# Shaping an antibody interface against flagellar protein FliT

Target, FliT from Aeromonadaceae (possibly a single domain): MTPLDELSELDTRLLAALQQPDSLEPGWLDQQLARRAALLARVIEQAQVSAEQASELVARSRRVKEAAEQTRQWFADRLARMQKGRRSVKAYQNIKRNQE

Starting antibody Fv: VH: EVQLQQSGPELVKPGASVKISCKASGYTFTDYNMNWVKQSHGKNLEWIGLIVPFNDNTRYNQKFKGKATLTVDKSSRTAYMELLSLTSEDSAVYYCARFDLVIPGMDVWGAGTTVTVSS VL: DIQMTQTTSSLSASLGDRVTISCRASQDVFKYLHWYQQKPDGTVNLLIFYTSKLASGVPSRFSGSGSGTDYSLTISNLEQEDIATYFCQQSFDYPFTFGGGTKLEIK

Computed backbone of the complex, before any changes:
């Protein structure tokens, strides 16, 4: 299996998994992007790719970047909501303690 | 061209079941979630649920659990919704619509399937 | 569940007008707010996604804005084909929920 084939298979699994960001562990995405970067480097160093293959790879890489950015935003927004909830619980606990 | 083609109108009796279809074309079926939406009296839109064609995972609006069952056939690129134990309150137009992470809105909708439940 | 409210159920305006349709969420939806146009024949089109991003093929006279719980759709230079019902929808939490719709008519 060529590095180009491995990269295409990784991208397929990655894009499919990002359809369900709530099923992902937060560190998983960073791990997959690191694997992708390593495979891409091998493709660039070793591969004799056609202009058509290069154009497809550039387009797919933009799609992966966009999906990753949106997934990170999804996690960031949930974290922001959780931090608001945590502050509210702490404020309630402080009020209850002061009333005792 | 990206299209979702829904099956034709259904006239059914109370207590019966109906299964409506949504055939996808012009895109990679497993790249998007398929959503189903109910429209009552040409007004209110209600999200029924979604199915992920890649792995058959489903999410349902709790209001429709036990009423609706979502499935897909990947080989024919077709999503299905079965409605059980029909009553007059199930009379509505039902839409399928696709969704993905990059374009989080429902960017392609079917034309709708009218279900009429009459005695 | 996150409630989506469009307080204006119908709106009349003249050709060339600028109209604004409001949508309020019962809690912060973190800009996961989308606008749909439903034509009189039942055809549904995505206009705006993620608060302000224009969907493919949608004229630039449509725009969206907002944050937190308050969102709006603006149609500048109203045209005859803009006769439709406009729905907001949130995708921040399940279940996804829609506003009640705002019917736009040309007088």
């Amino acid at each position: 299996m060529t590095p180009l084939d491995e990269l295409s298979e990784l991208d397929t699994r990655l894009l499919a998994a990002l359809q369900q960001p709530d099923s992902l562990e937060p560190g998983w995405l960073d791990q997959q992007l690191a694997r992708r970067a390593a495979l891409l480097a091998r493709v660039i160093e070793q591969a004799q790719v056609s202009a058509e293959q290069a154009s497809e790879l550039v387009a797919r890489s933009r799609r992966v970047k966009e999906a990753a950015e949106q997934t990170r935003q999804w996690f960031a927004d949930r974290l922001a909501r959780m931090q608001k909830g945590r502050r509210s619980v702490k404020a309630y606990q402080n009020i209850k303690r002061n009333q005792e | 061209e990206v299209q979702l083609q829904q099956s034709g109108p259904e006239l059914v009796k109370p207590g019966a079941s109906v299964k409506i279809s949504c055939k996808a074309s012009g895109y990679t079926f497993t790249d998007y979630n398929m959503n189903w939406v109910k429209q009552s009296h040409g007004k209110n839109l209600e999200w029924i649920g979604l199915i992920v064609p890649f792995n058959d995972n489903t999410r349902y609006n709790q209001k429709f659990k036990g009423k609706a069952t979502l499935t897909v056939d990947k080989s024919s690129r077709t999503a299905y919704m079965e409605l059980l134990s029909l009553t007059s309150e199930d009379s509505a137009v039902y839409y399928c619509a696709r969704f993905d992470l990059v374009i989080p809105g429902m960017d392609v909708w079917g034309a709708g399937t009218t279900v009429t439940v009459s005695s | 569940d996150i409630q989506m409210t469009q307080t204006t159920s119908s709106l009349s305006a003249s050709l060339g007008d600028r109209v604004t349709i409001s949508c309020r969420a019962s809690q912060d939806v973190f800009k996961y707010l989308h606008w749909y146009q439903q034509k009189p024949d039942g055809t549904v089109n995505l206009l705006i996604f993620y608060t302000s991003k224009l969907a493919s093929g949608v004229p630039s006279r449509f725009s969206g804005s907002g944050s937190g719980t308050d969102y709006s759709l603006t149609i500048s230079n109203l045209e005859q084909e803009d006769i439709a019902t406009y729905f907001c929808q949130q995708s921040f939490d399940y279940p996804f929920t829609f506003g009640g719709g705002t019917k736009l008519e040309i007088k």

The site was mostly helical. The heavy chain (HC) met target residues A16 to D22, along with R63 and A67, while the light chain (LC) lay against D77 to K84. Antibody residues are marked HC or LC, and unmarked residues belong to FliT. Numbering is sequential along each chain and follows no antibody scheme.

All structures and outcomes here were computed, and no affinity was measured. Each design was compared with the parent sequence, meaning the best one up to that point.

## The HC CDR2 edge and nearby CDR3

The first design changed N to H at HC position 55, where the asparagine had only grazed Q20. The swap was predicted to be tolerated, without improving on the parent sequence. The histidine found no lasting partner, suggesting a peripheral position.

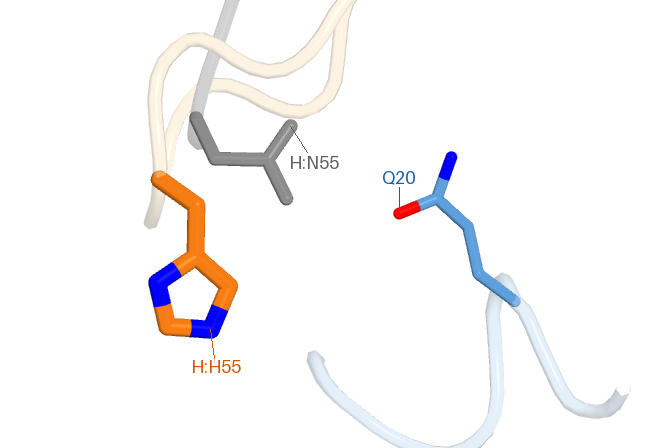
N to H at HC position 55 near Q20, with the old side chain gray, the new one orange and target residues blue. These views use one predicted model apiece and draw its polar contacts as dashes; only those that persist from model to model count as bonds in the text.

The next design combined N to L at HC position 55 with V to W at HC position 102, whose valine had rested on A67. It scored about level with the parent sequence and was not kept. The leucine brushed A16 and A17, and the tryptophan reached L15 as well as A67. There seemed to be room for a larger residue, but no clear reward.

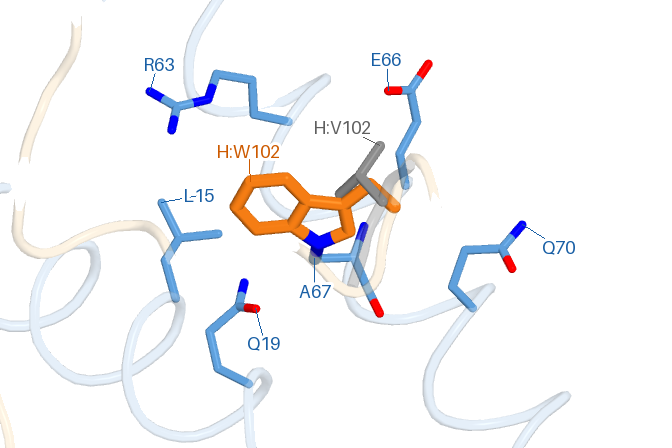
V to W at HC position 102, with L15, Q19, R63, E66, A67 and Q70.

## The LC aromatics and HC polar contacts

N to L at HC position 57 was paired with F to E at LC position 92. The asparagine had hydrogen-bonded to Q20. The phenylalanine had lain against R78 and R81, its backbone bonding to R78. This design scored far below the parent sequence and was dropped. It could not be placed reliably on FliT, so its contacts were unknown. Although glutamate can pair with arginine, losing the ring, the Q20 bond or both may have mattered more.

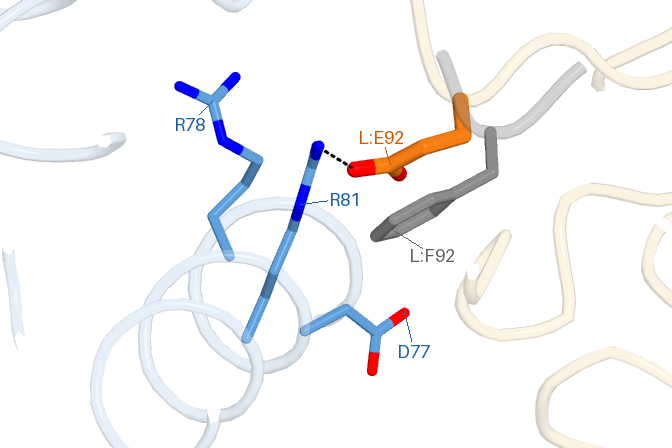
F to E at LC position 92, with D77, R78 and R81.

Another design changed F to Y at LC position 92 and D to N at HC position 31, whose backbone had bonded to Q19. The pair was expected to reduce affinity and was discarded. No dependable binding geometry emerged to explain the cost of these conservative swaps.

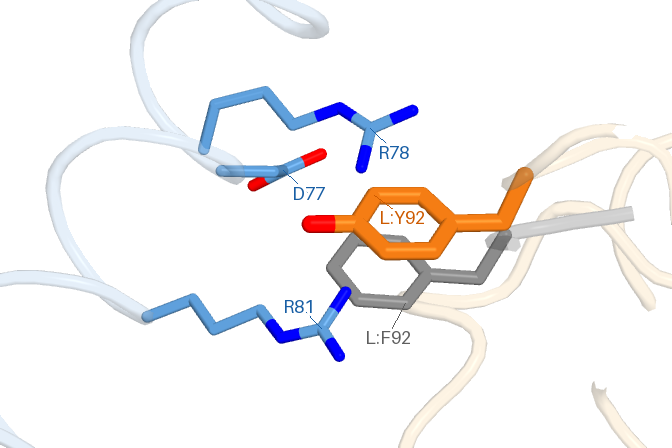
F to Y at LC position 92, with D77, R78 and R81.

Next came N to T at HC position 33 and F to E at LC position 30. The asparagine had skimmed Q19, while the ring had covered D77, A80 and R81. The result was a much poorer predicted binder, so the starting sequence remained the parent. Its placement was uncertain, but exchanging a ring for a negative charge near D77 was a plausible liability.

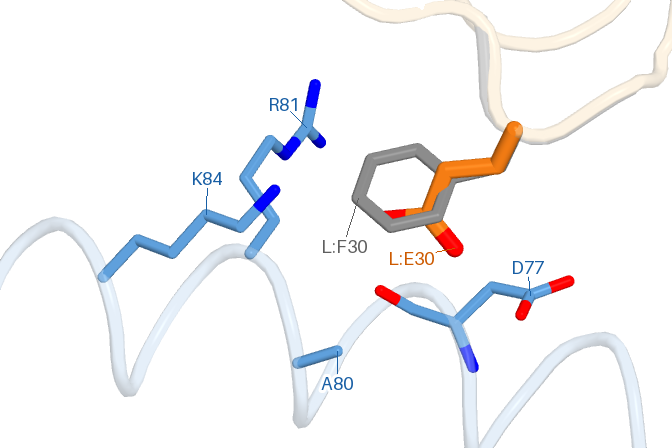
F to E at LC position 30, laid onto the earlier design's pose beside D77, A80, R81 and K84.

## The HC loops around L15 and A16

D to W at HC position 31 was made together with F to N at HC position 54. The aspartate had offered a backbone bond to Q19, and the phenylalanine had leaned on A16. This design scored above the parent sequence and replaced it. HC W31 kept the backbone bond and spread across T12, L15, R60 and R63, while HC N54 still met A16. A broad ring can cover both leucine and the aliphatic stems of arginines, which probably helped, although neither swap was tested alone.

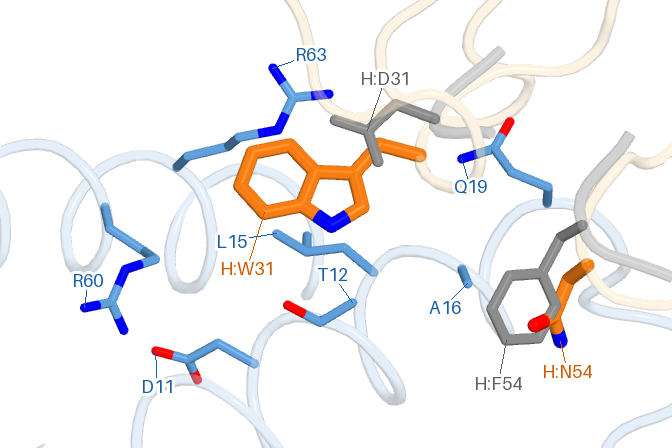
D to W at HC position 31 and F to N at HC position 54, with T12, L15, A16, Q19, R60 and R63.

## The CDR3 loops and their CDR1 neighbours

The following design changed I to F at HC position 103 and Y to Q at LC position 32. The isoleucine had touched E66 and A67. The tyrosine had fitted against W74 and D77 and hydrogen-bonded to the latter. The pair was predicted to be severely damaging and was rejected. HC F103 retained only E66, and LC Q32 hardly reached D77. Glutamine probably could not replace a ring that both covered surface and positioned a hydroxyl, though the HC swap may have shared the blame.

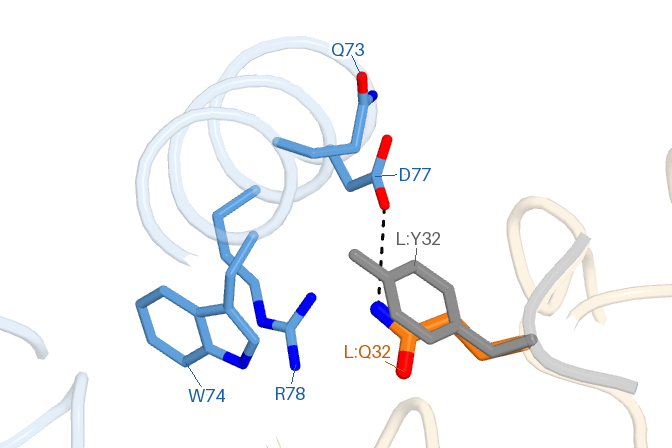
Y to Q at LC position 32, with Q73, W74, D77 and R78.

A single swap, S to A at LC position 91, altered a residue with no persistent target contact. It was expected to enhance affinity and was carried forward. Alanine made no steady contact either, but HC W31 and HC N33 gained backbone bonds to R63 and Q19, respectively, while some other contacts lapsed. An indirect effect on loop seating was possible, but the contacts did not establish it.

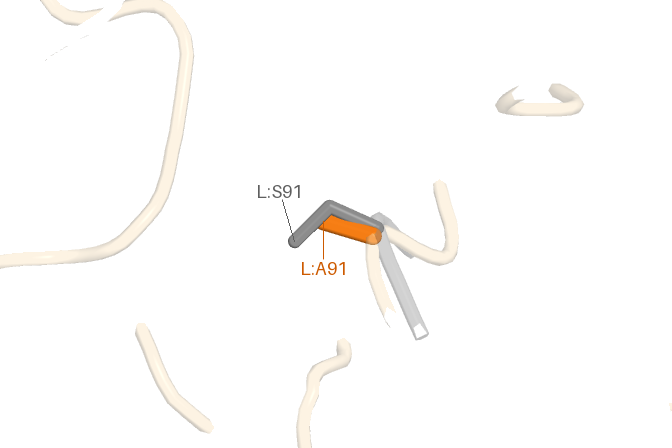
S to A at LC position 91, with no target residue close enough to draw.

N to S at HC position 33 was then joined by Y to R at LC position 94. The asparagine had by now settled against Q19, and the tyrosine had rested on D22. The combination was predicted to be advantageous and became the parent sequence. HC S33 hydrogen-bonded to Q19, and LC R94 bonded to that residue's backbone rather than pairing with D22. Engaging Q19 from both chains may have supplied the gain, but the swaps' shares could not be separated.

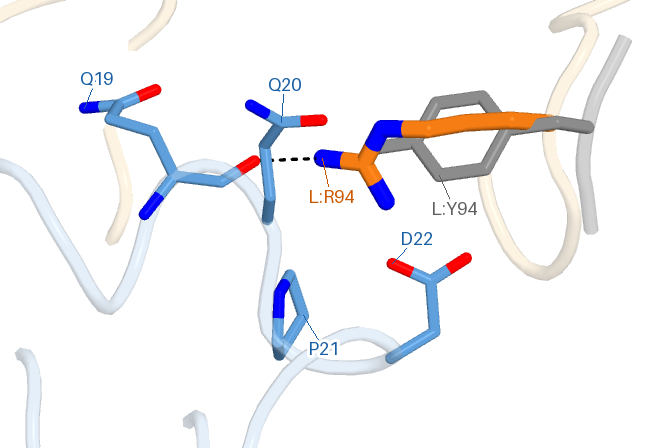
Y to R at LC position 94, with Q19, Q20, P21 and D22.

## The surface around R63

One design changed S to G at HC position 33 and D to K at HC position 100. The serine had bonded to Q19, and the aspartate had formed a salt bridge with R63. These swaps were expected to hurt badly and were not kept. Glycine offered Q19 only a backbone bond. Lysine found a salt bridge with E66 but brought positive charge close to R63. That repulsion, with the lost side-chain interactions, probably outweighed the new pairing.

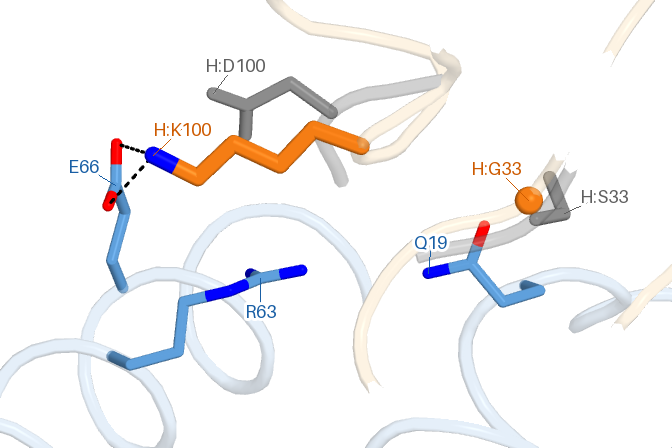
D to K at HC position 100 and S to G at HC position 33, with Q19, R63 and E66.

W to F at HC position 31 altered the ring lying on L15, R60 and R63. Predicted binding was essentially unchanged, and tryptophan stayed. Phenylalanine covered T12, L15 and R60, suggesting that either aromatic side chain could serve this patch.

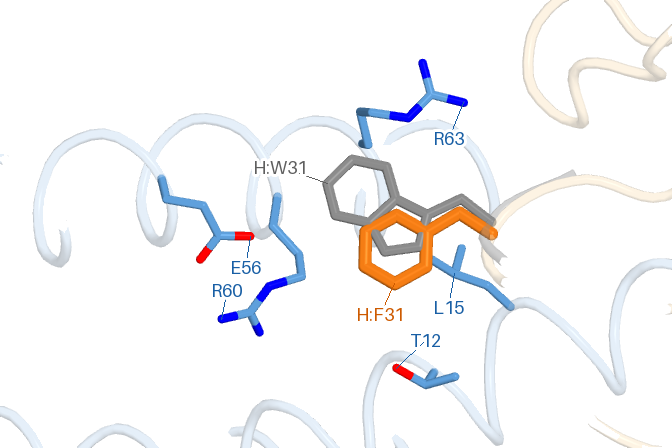
W to F at HC position 31, with T12, L15, E56, R60 and R63.

## The L15 to D22 stretch and its flanks

L to M at HC position 101 accompanied F to Q at LC position 92. The leucine had nestled among L15, L18, Q19 and A67, while the ring had spanned W74, D77, R78 and R81. The design scored far below the parent sequence and was set aside. Methionine preserved the leucine's partners, but glutamine retained only R81. The lost ring was therefore the likelier cause, though it was not isolated.

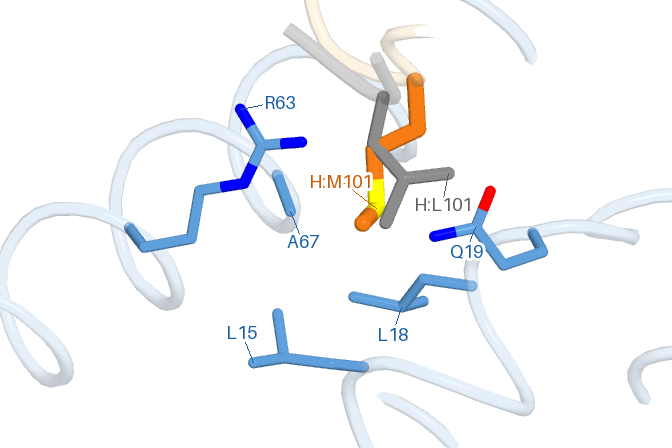
L to M at HC position 101, with L15, L18, Q19, R63 and A67.

R to D at HC position 59 reversed the charge of a residue that had formed a salt bridge with D22. The swap was predicted to be tolerated, but brought no gain and was not adopted. Aspartate merely grazed Q20, while HC V52, HC N57 and HC T58 gained contacts with it. Either these compensated, or the salt bridge had contributed little.

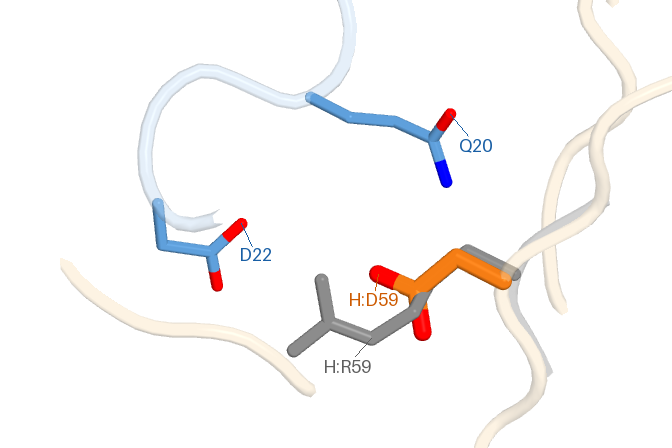
R to D at HC position 59, with Q20 and D22.

F to M at HC position 99 replaced a ring in only faint contact with Q19. This swap alone gave a much poorer predicted binder, so phenylalanine remained. Methionine touched Q19 just as lightly, leaving no direct explanation. Elsewhere, contacts rearranged, with HC S33 and HC V52 losing their close fit against Q19, so the ring may have supported the surrounding loops.

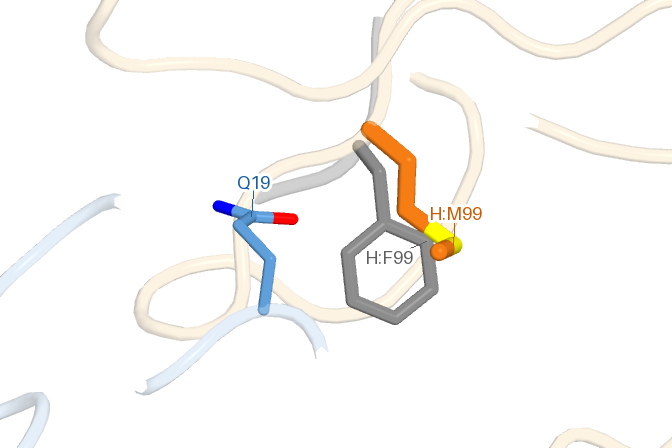
F to M at HC position 99, with Q19.

W to D at HC position 31 was combined with R to S at LC position 94. The tryptophan had covered L15, R60 and R63, and the arginine had bonded to the Q19 backbone. The pair was expected to reduce affinity sharply and was rejected. Aspartate made only backbone bonds, to Q19 and R63, and serine had no stable partner. Both losses plausibly contributed.

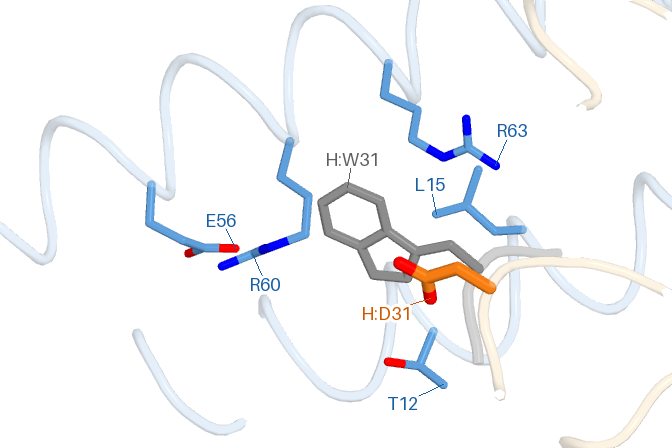
W to D at HC position 31, with T12, L15, E56, R60 and R63.

## The whole interface

The best design overall carried HC W31, HC S33, HC N54, LC A91 and LC R94. It was a far better predicted binder than the start, with a confidently modelled interface.

Its sequence: VH: EVQLQQSGPELVKPGASVKISCKASGYTFTWYSMNWVKQSHGKNLEWIGLIVPNNDNTRYNQKFKGKATLTVDKSSRTAYMELLSLTSEDSAVYYCARFDLVIPGMDVWGAGTTVTVSS VL: DIQMTQTTSSLSASLGDRVTISCRASQDVFKYLHWYQQKPDGTVNLLIFYTSKLASGVPSRFSGSGSGTDYSLTISNLEQEDIATYFCQQAFDRPFTFGGGTKLEIK

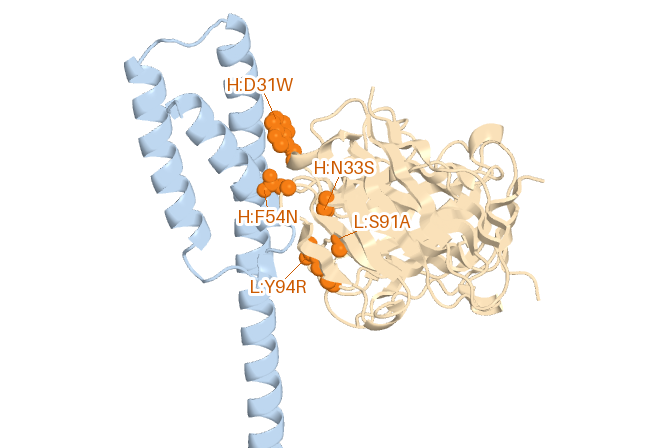
The final complex, with FliT pale blue, the antibody pale orange and side chains differing from the start as orange spheres.

The predictions favored an aromatic ring at HC position 31 over L15 and R60, an aliphatic side chain at HC position 101 among L15, L18 and A67, and an acid at HC position 100 facing R63. Around Q19 they favored the hydrogen-bond donors HC S33 and LC R94. Along W74 to R81, the rings of LC F30, LC Y32 and LC F92 supplied the packing, flanked by salt bridges from LC D28 and LC D93, which were never varied. Much of this evidence came from paired swaps, whereas single swaps supported HC F99 and LC A91 despite their scant target contact.

HC positions 55, 59 and 102 accepted the changes tried. The predictions argued against making the interface rings polar, placing positive charge beside R63, or treating a residue as dispensable simply because it hardly touched FliT.